# A helical minibinder against a DUF721 domain-containing protein

The target is a DUF721 domain-containing protein from Bacteroidia. Its site combines a helical surface rich in phenylalanine with nearby loops and a stretch of β-strand.

Target sequence: MRKRNTESIGEVLRQFFEENQFFKRKFAESRAVTGWSKLLGSMISSYTTNIYLRNGVLYVSLSSSVLRSELMMAKDKLIAKLNEHAGMPVVNDIVFR

The starting binder has 73 residues and forms two helices joined by a loop.

Starting design: SAAAERARQAELRHIERVARITKQKAIDLYDGFTEGRDPEGPAAREERREFLAGIRDFEQVIERHKARVRARP

Predicted structure:
Amino acid sequence: MRKRNTESIGEVLRQFFEENQFFKRKFAESRAVTGWSKLLGSMISSYTTNIYLRNGVLYVSLSSSVLRSELMMAKDKLIAKLNEHAGMPVVNDIVFR
Amino acid sequence: SAAAERARQAELRHIERVARITKQKAIDLYDGFTEGRDPEGPAAREERREFLAGIRDFEQVIERHKARVRARP
């Protein structure tokens, strides 16, 4: 039985992104990238000069070598938190530059 | 009724606005993910093809939803 004529646009979009694996993944990847600043706060994100996700690897460029070293020590915890924020496992590794 | 038609048209405009914002966000995110890559490499071309197909699917879903709204009594 079809009962779709009363759906809201919000429900339609939610269903589309759950069913479209390419976009589901791309928006999850976006949430992982934007989650960098949300999880690390404004000070650390101000040292982030570039950030992007490619083939499961998050590339992070930092203008502070001390911060870079400190974040490298927390890599596994950061990956877990970023994936939790993303809603699916899209980050497999972080490469600090 | 006139009120029902005004409400239907307002809903259609809302759907179009949300769809436009959502599509632009996907485009902006896609452009950000291509940074630092050879835009003519095989991996970039495959991802572009998948992205464009996803945009077409999104547009089809939106048009079907708009049609359902138009068909409401």

All structures here are models, and calculation rather than measurement decides whether a mutation strengthens, weakens or maintains binding. Each variant is made from, and compared with, the working design, meaning the best one so far. Mutations are always in the binder, and target residues are identified as such.

## p.Ile62Phe

With p.Ile62Phe, predicted binding is weaker. Ile62, in helix 2, only grazes target Ile9 and Leu13, and the variant yields no reliable model of the complex. An aromatic ring may be too bulky here.

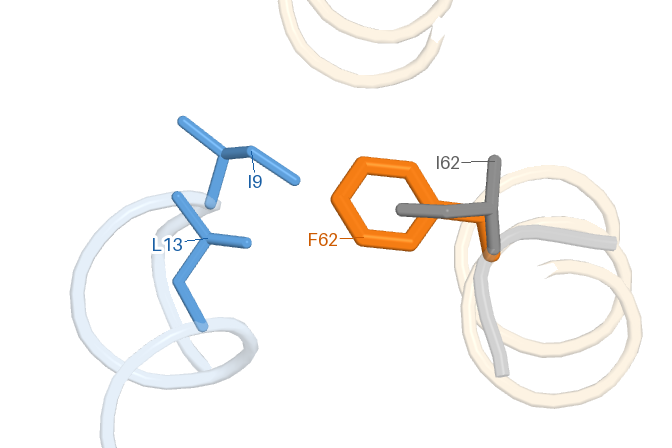
The p.Ile62Phe mutation beside target Ile9 and Leu13, with the old side chain gray, the new one orange and target residues blue. Dashes in these pictures mark polar contacts in a single prediction; the discussion ignores those that don't recur across predictions.

## p.Ile55Met

The p.Ile55Met mutation leaves predicted binding about the same. Both side chains lie against target Phe23, suggesting that either hydrophobic shape serves. Binder Phe33 also picks up target Ser30, without evident benefit. Ile55 stays.

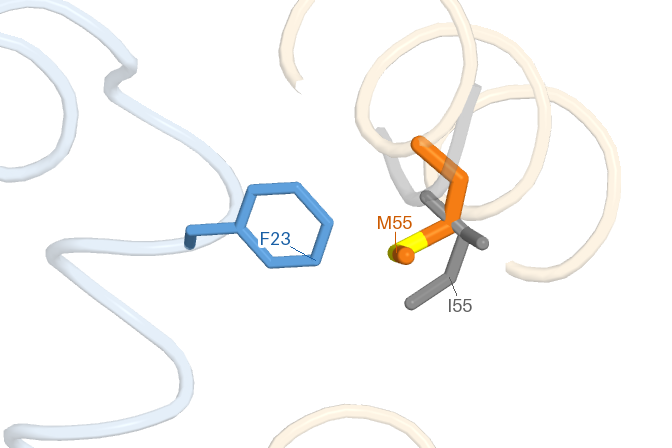
The p.Ile55Met mutation beside target Phe23.

## p.Asp57Pro

The calculation disfavors p.Asp57Pro. Asp57 makes only glancing contact with target Phe16 and Asn20, and the variant cannot be placed with confidence. Proline lacks a backbone hydrogen-bond donor and probably distorts helix 2.

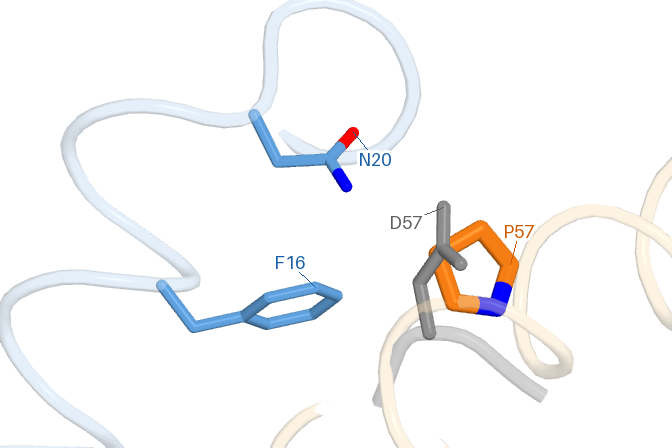
The p.Asp57Pro mutation near target Phe16 and Asn20.

## p.Gly54Asn

Predicted binding is much stronger with p.Gly54Asn, which enters the working design. Glycine at this point in helix 2 scarcely reaches target Phe16, Asn20 and Phe23. Asparagine hydrogen-bonds to target Asn20 and rests against target Phe22 and Phe23. It appears to fill a gap while giving a polar partner to an amide among the rings. Elsewhere, binder Asp57 settles against target Phe16, and binder Phe33 against target Ser30.

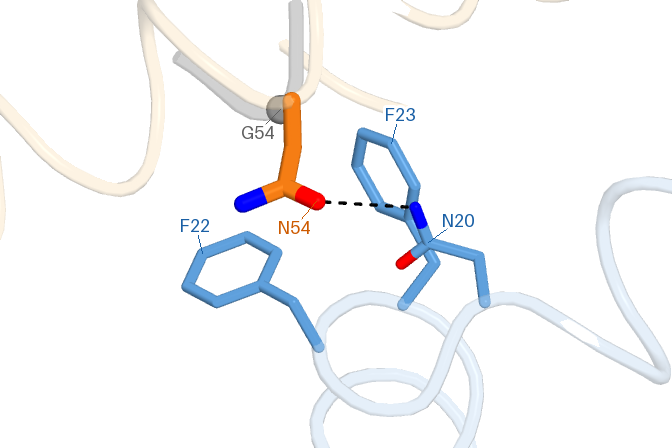
The p.Gly54Asn mutation with target Asn20, Phe22 and Phe23.

## p.Ala26Leu

The calculation favors p.Ala26Leu, and the mutation is kept. From helix 1, alanine touches target Phe23, whereas leucine extends to target Phe17 and Phe27 as well. Fuller burial of this aromatic cluster probably accounts for the gain, despite the loss of packing between binder Asp57 and target Phe16.

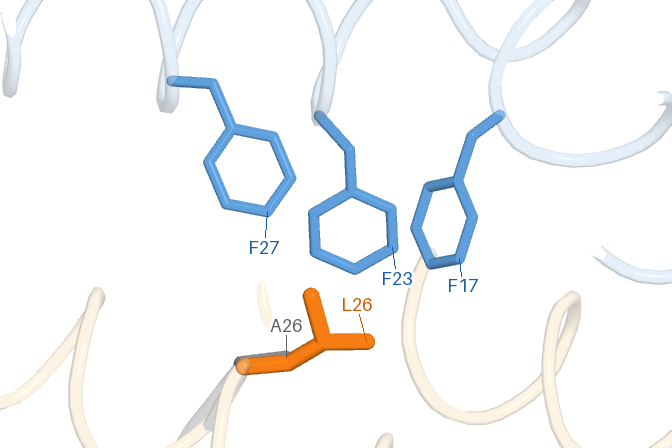
The p.Ala26Leu mutation with target Phe17, Phe23 and Phe27.

## p.Phe33Leu

With p.Phe33Leu, predicted binding is stronger, and the working design adopts it. Leucine, late in helix 1, retains the ring's contacts with target Glu29 and Ser30 and adds target Lys26. In the binder's loop, the Gly36 backbone now hydrogen-bonds to target Asn50, and Arg37 meets target Tyr52. The smaller side chain may let the loop settle against the target's strand.

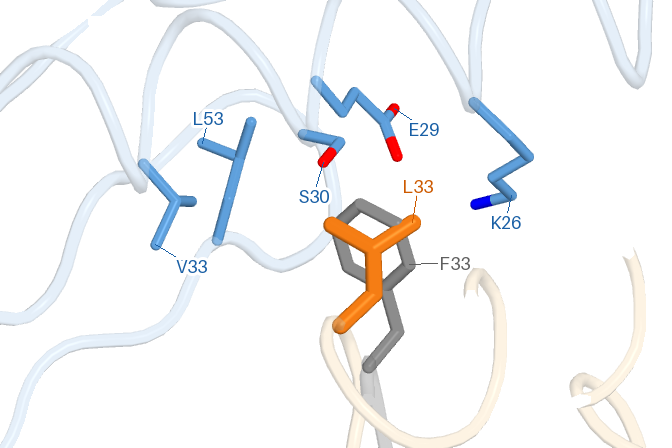
The p.Phe33Leu mutation with target Lys26, Glu29, Ser30, Val33 and Leu53.

## p.Leu29Glu

The p.Leu29Glu mutation makes predicted binding much weaker. Leu29, in helix 1, lies against target Lys26 and Phe27. Glutamate keeps the Phe27 contact and hydrogen-bonds to target Ser30, but loses Lys26, and binder Gly36 gives up its bond to target Asn50. The new hydrogen bond probably cannot repay the cost of holding a charge against an aromatic surface.

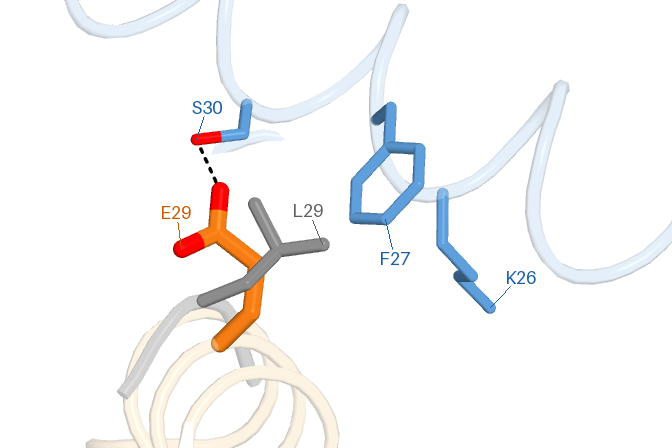
The p.Leu29Glu mutation with target Lys26, Phe27 and Ser30.

## p.Arg37Gln and p.Glu47Leu

Together, p.Arg37Gln and p.Glu47Leu are favored by the calculation, and both are carried forward. Binder Arg37 touches target Tyr52 and hydrogen-bonds to the backbone of target Leu53, but sits against the like charge of target Arg54. Glutamine keeps only the Tyr52 contact. In helix 2, Glu47 forms a salt bridge with that same arginine, while Leu47 instead lies against target Phe22 and Lys26.

Binder Ala43 now meets target Arg54, binder Phe51 reaches target Lys26, and binder Ile55 leaves target Phe23. Relief of repulsion and added hydrophobic packing are both plausible reasons for the gain, but their shares cannot be separated.

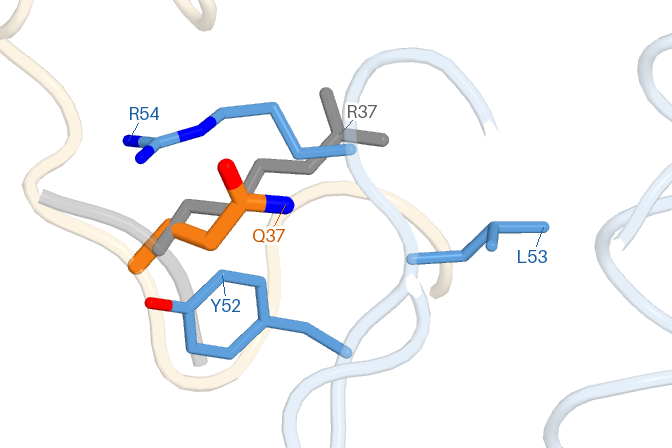
The p.Arg37Gln mutation with target Tyr52, Leu53 and Arg54.

## p.Leu33Met and p.Asn54Thr

Combining p.Leu33Met with p.Asn54Thr gives much weaker predicted binding. No dependable pose emerges. Methionine might disturb the fit of binder Leu33 against target Lys26, Glu29 and Ser30, and the shorter threonine might miss the hydrogen bond from binder Asn54 to target Asn20. Either or both could be responsible.

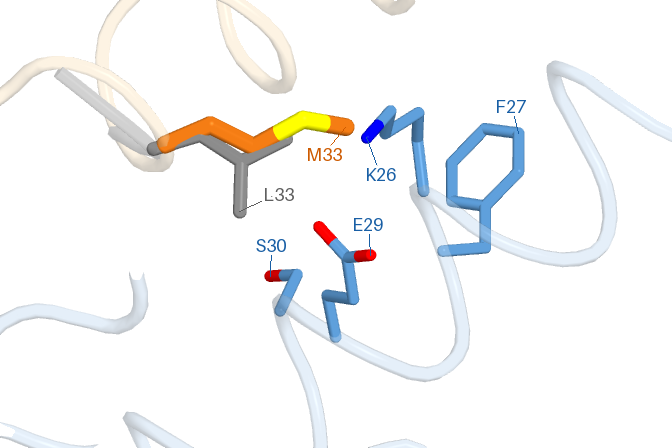
The p.Leu33Met mutation, with the variant laid onto the earlier design's pose, beside target Lys26, Phe27, Glu29 and Ser30.

## p.Glu11Met and p.Glu50Val

The calculation strongly disfavors the pairing of p.Glu11Met and p.Glu50Val. Binder Glu11, in helix 1, only brushes target Ile9, while binder Glu50, in helix 2, rests on target Phe22. The variant has no trustworthy placement, so contacts cannot explain the loss. Valine is shorter and less suited to a helix than glutamate, but neither mutation is tested alone.

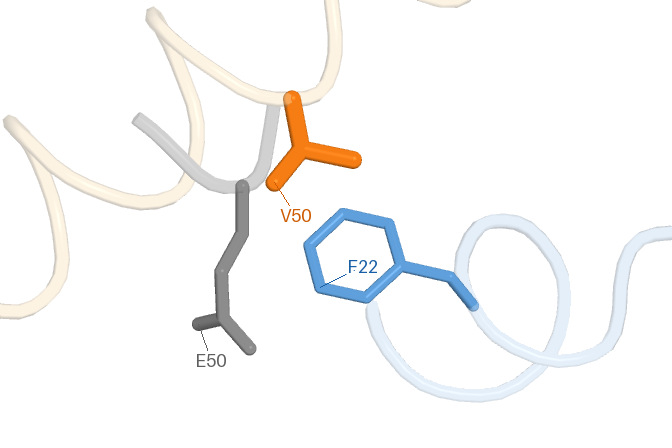
The p.Glu50Val mutation beside target Phe22.

## p.Leu29Gly

Predicted binding is much weaker with p.Leu29Gly. Leucine's packing against target Lys26 and Phe27 disappears, and glycine makes no consistent contact. Binder Gly36, Gln37 and Ala43 also part from target Asn50, Tyr52 and Arg54, respectively, although binder Ile55 regains target Phe23. Leu29 thus seems to help seat the neighboring loop, and glycine may loosen the helix too.

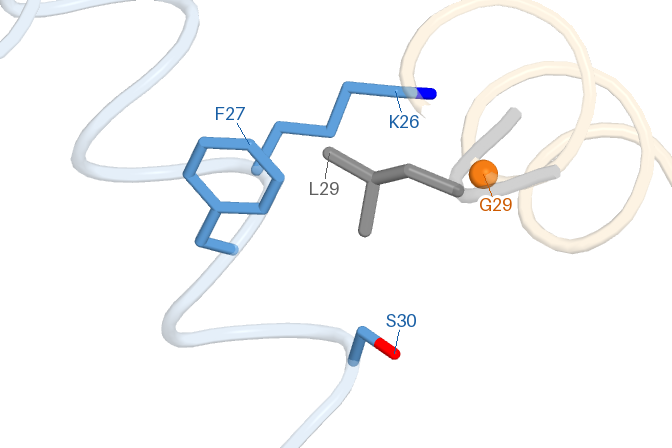
The p.Leu29Gly mutation with target Lys26, Phe27 and Ser30.

## p.Glu11Asp

The calculation is indifferent to p.Glu11Asp. The shorter acid gives up a marginal contact with target Ile9, and binder Arg72 loses its hydrogen bond to the backbone of target Asn5. Neither interaction appears to matter much. Glu11 remains.

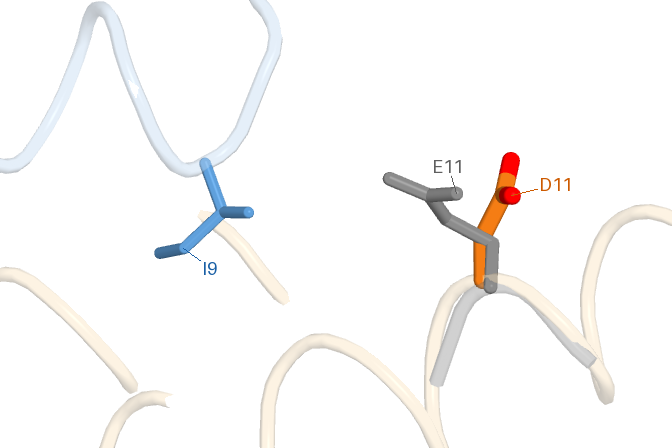
The p.Glu11Asp mutation near target Ile9.

## p.Pro73Ala

With p.Pro73Ala, predicted binding is essentially unchanged. Neither side chain at the binder's C-terminus engages the target steadily, which probably explains the tolerance. Pro73 is retained.

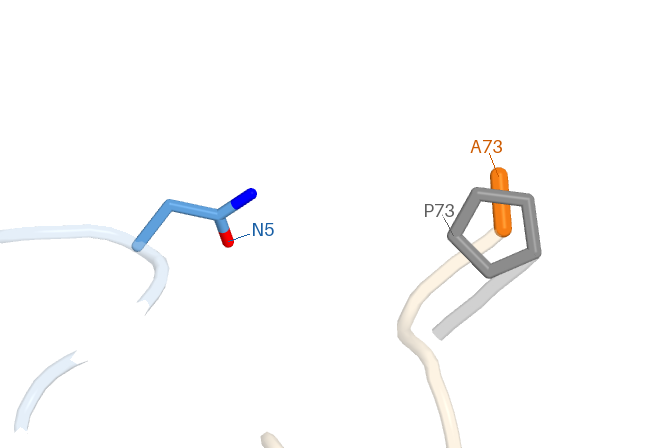
The p.Pro73Ala mutation near target Asn5.

## p.Glu35Asp and p.Asp57Asn

The double mutation p.Glu35Asp and p.Asp57Asn has little effect on predicted binding. Before and after, binder loop residue 35 just skims target Ile51 and Tyr52, as binder residue 57 does target Phe16. Binder Phe58 loses contact with target Phe17. These conservative changes at the rim seem tolerated as a pair, but neither is adopted.

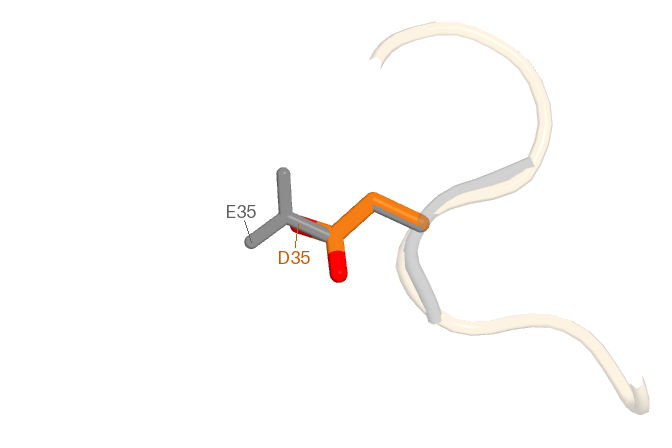
The p.Glu35Asp mutation, with no target residue close enough to be drawn.

## p.Asn54Met

The p.Asn54Met mutation is strongly disfavored by the calculation. The modelled complex becomes too uncertain to assign contacts. Methionine cannot reproduce asparagine's hydrogen bond to target Asn20, and its length may crowd target Phe22 and Phe23. Given the results with glycine and the threonine-bearing variant, this position appears to need a well-fitted polar group more than bulk.

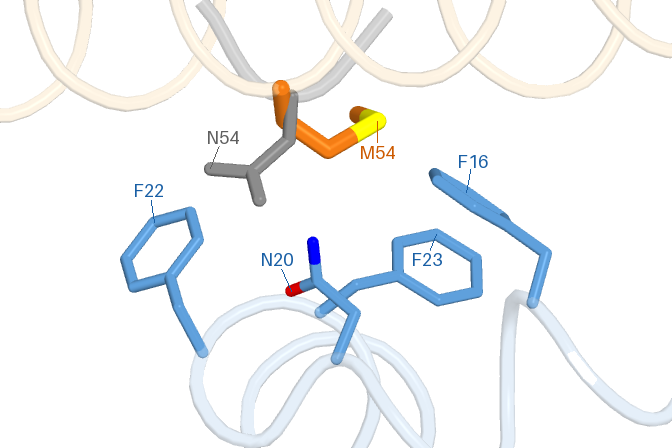
The p.Asn54Met mutation with target Phe16, Asn20, Phe22 and Phe23.

## p.Leu33Phe

The reversion p.Leu33Phe weakens predicted binding. Phenylalanine touches target Lys26, Glu29 and Ser30 just as leucine does, but binder Gly36 loses its bond to target Asn50, and binder Leu47 leaves target Lys26. A salt bridge from binder Arg68 to target Glu7 does not compensate. The result supports the inference that leucine's advantage lies in how its neighbors can sit.

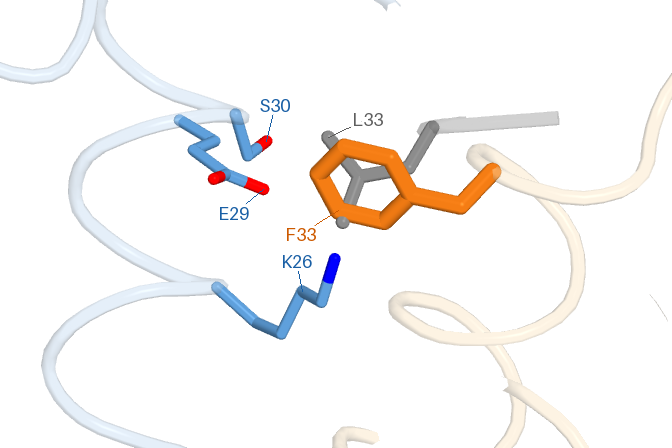
The p.Leu33Phe mutation with target Lys26, Glu29 and Ser30.

## p.Arg72Gln

Predicted binding holds roughly level with p.Arg72Gln. In the binder's tail, arginine hydrogen-bonds to the backbone of target Asn5, whereas glutamine bonds to target Thr6. One peripheral polar contact seems as useful as the other, and Arg72 stays.

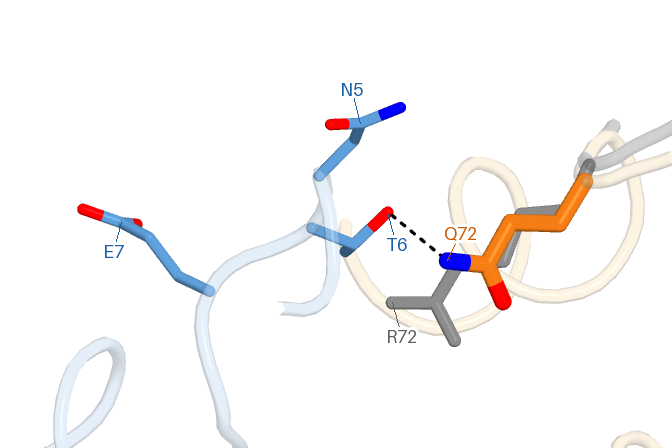
The p.Arg72Gln mutation with target Asn5, Thr6 and Glu7.

## p.Leu29Met

With p.Leu29Met, predicted binding is weaker. Methionine preserves the contacts with target Lys26 and Phe27 and adds target Phe23. Binder Ile55 also regains that ring, while binder Phe51 loses target Lys26. The contacts alone do not explain the decline. Hydrophobic character may make it milder than with glutamate or glycine, while leucine's branched, less flexible side chain may fit better.

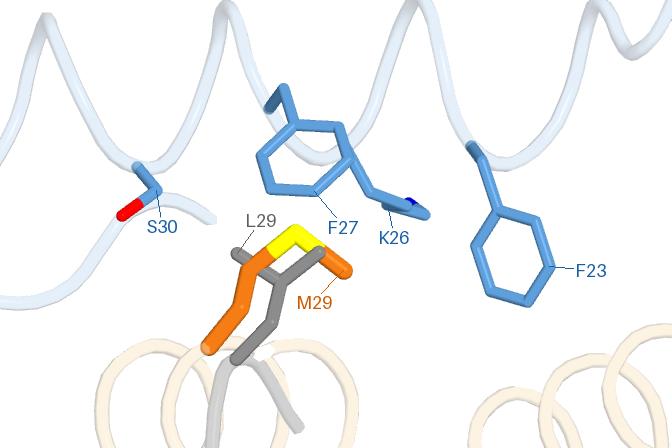
The p.Leu29Met mutation with target Phe23, Lys26, Phe27 and Ser30.

## The final design

The best design carries p.Ala26Leu, p.Phe33Leu, p.Arg37Gln, p.Glu47Leu and p.Gly54Asn. Its interface is modelled with confidence, and its predicted binding is much stronger than that of the starting design.

Final design: SAAAERARQAELRHIERVARITKQKLIDLYDGLTEGQDPEGPAARELRREFLANIRDFEQVIERHKARVRARP

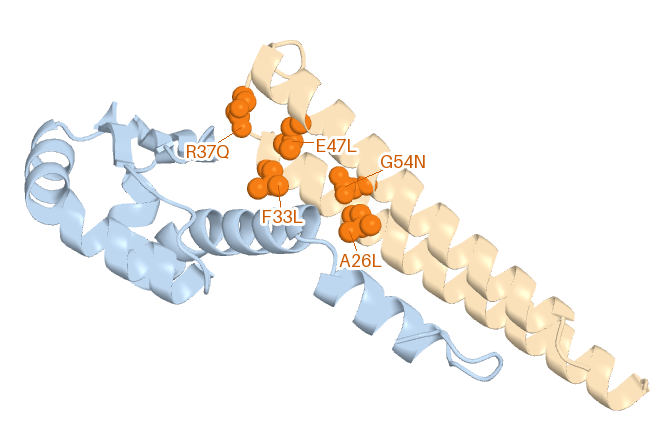
The whole final complex, with the target pale blue, the binder pale orange and side chains that differ from the start as orange spheres.

## What the target wants from a binder

The predictions favor hydrophobic coverage of the target's phenylalanines. Binder Leu26 spans target Phe17, Phe23 and Phe27, while binder Leu29 covers target Lys26 and Phe27. Binder Leu47 and Phe51 meet target Phe22 and Lys26. Binder Ile15, Val18, Thr22, Phe58, Val61 and His65 extend the interface over target Ile9, Val12, Leu13, Phe16 and Phe17, although no variant tests them.

Within this surface, the calculation prefers asparagine at binder position 54, paired with target Asn20. It prefers leucine to phenylalanine at binder position 33, apparently so that the loop can reach target Asn50. Neutral Gln37 near target Arg54 is favored in combination with Leu47.

The changes tried at binder positions 55, 72 and 73, aspartate at 11, and the conservative pair at 35 and 57 make little computed difference. The predictions argue against glutamate, glycine or methionine at binder position 29, methionine at 54, proline at 57 and phenylalanine at 62, and against pairing Met33 with Thr54 or Met11 with Val50. They favor close-fitting leucines on the aromatic surface and a polar partner for the target asparagine beside it.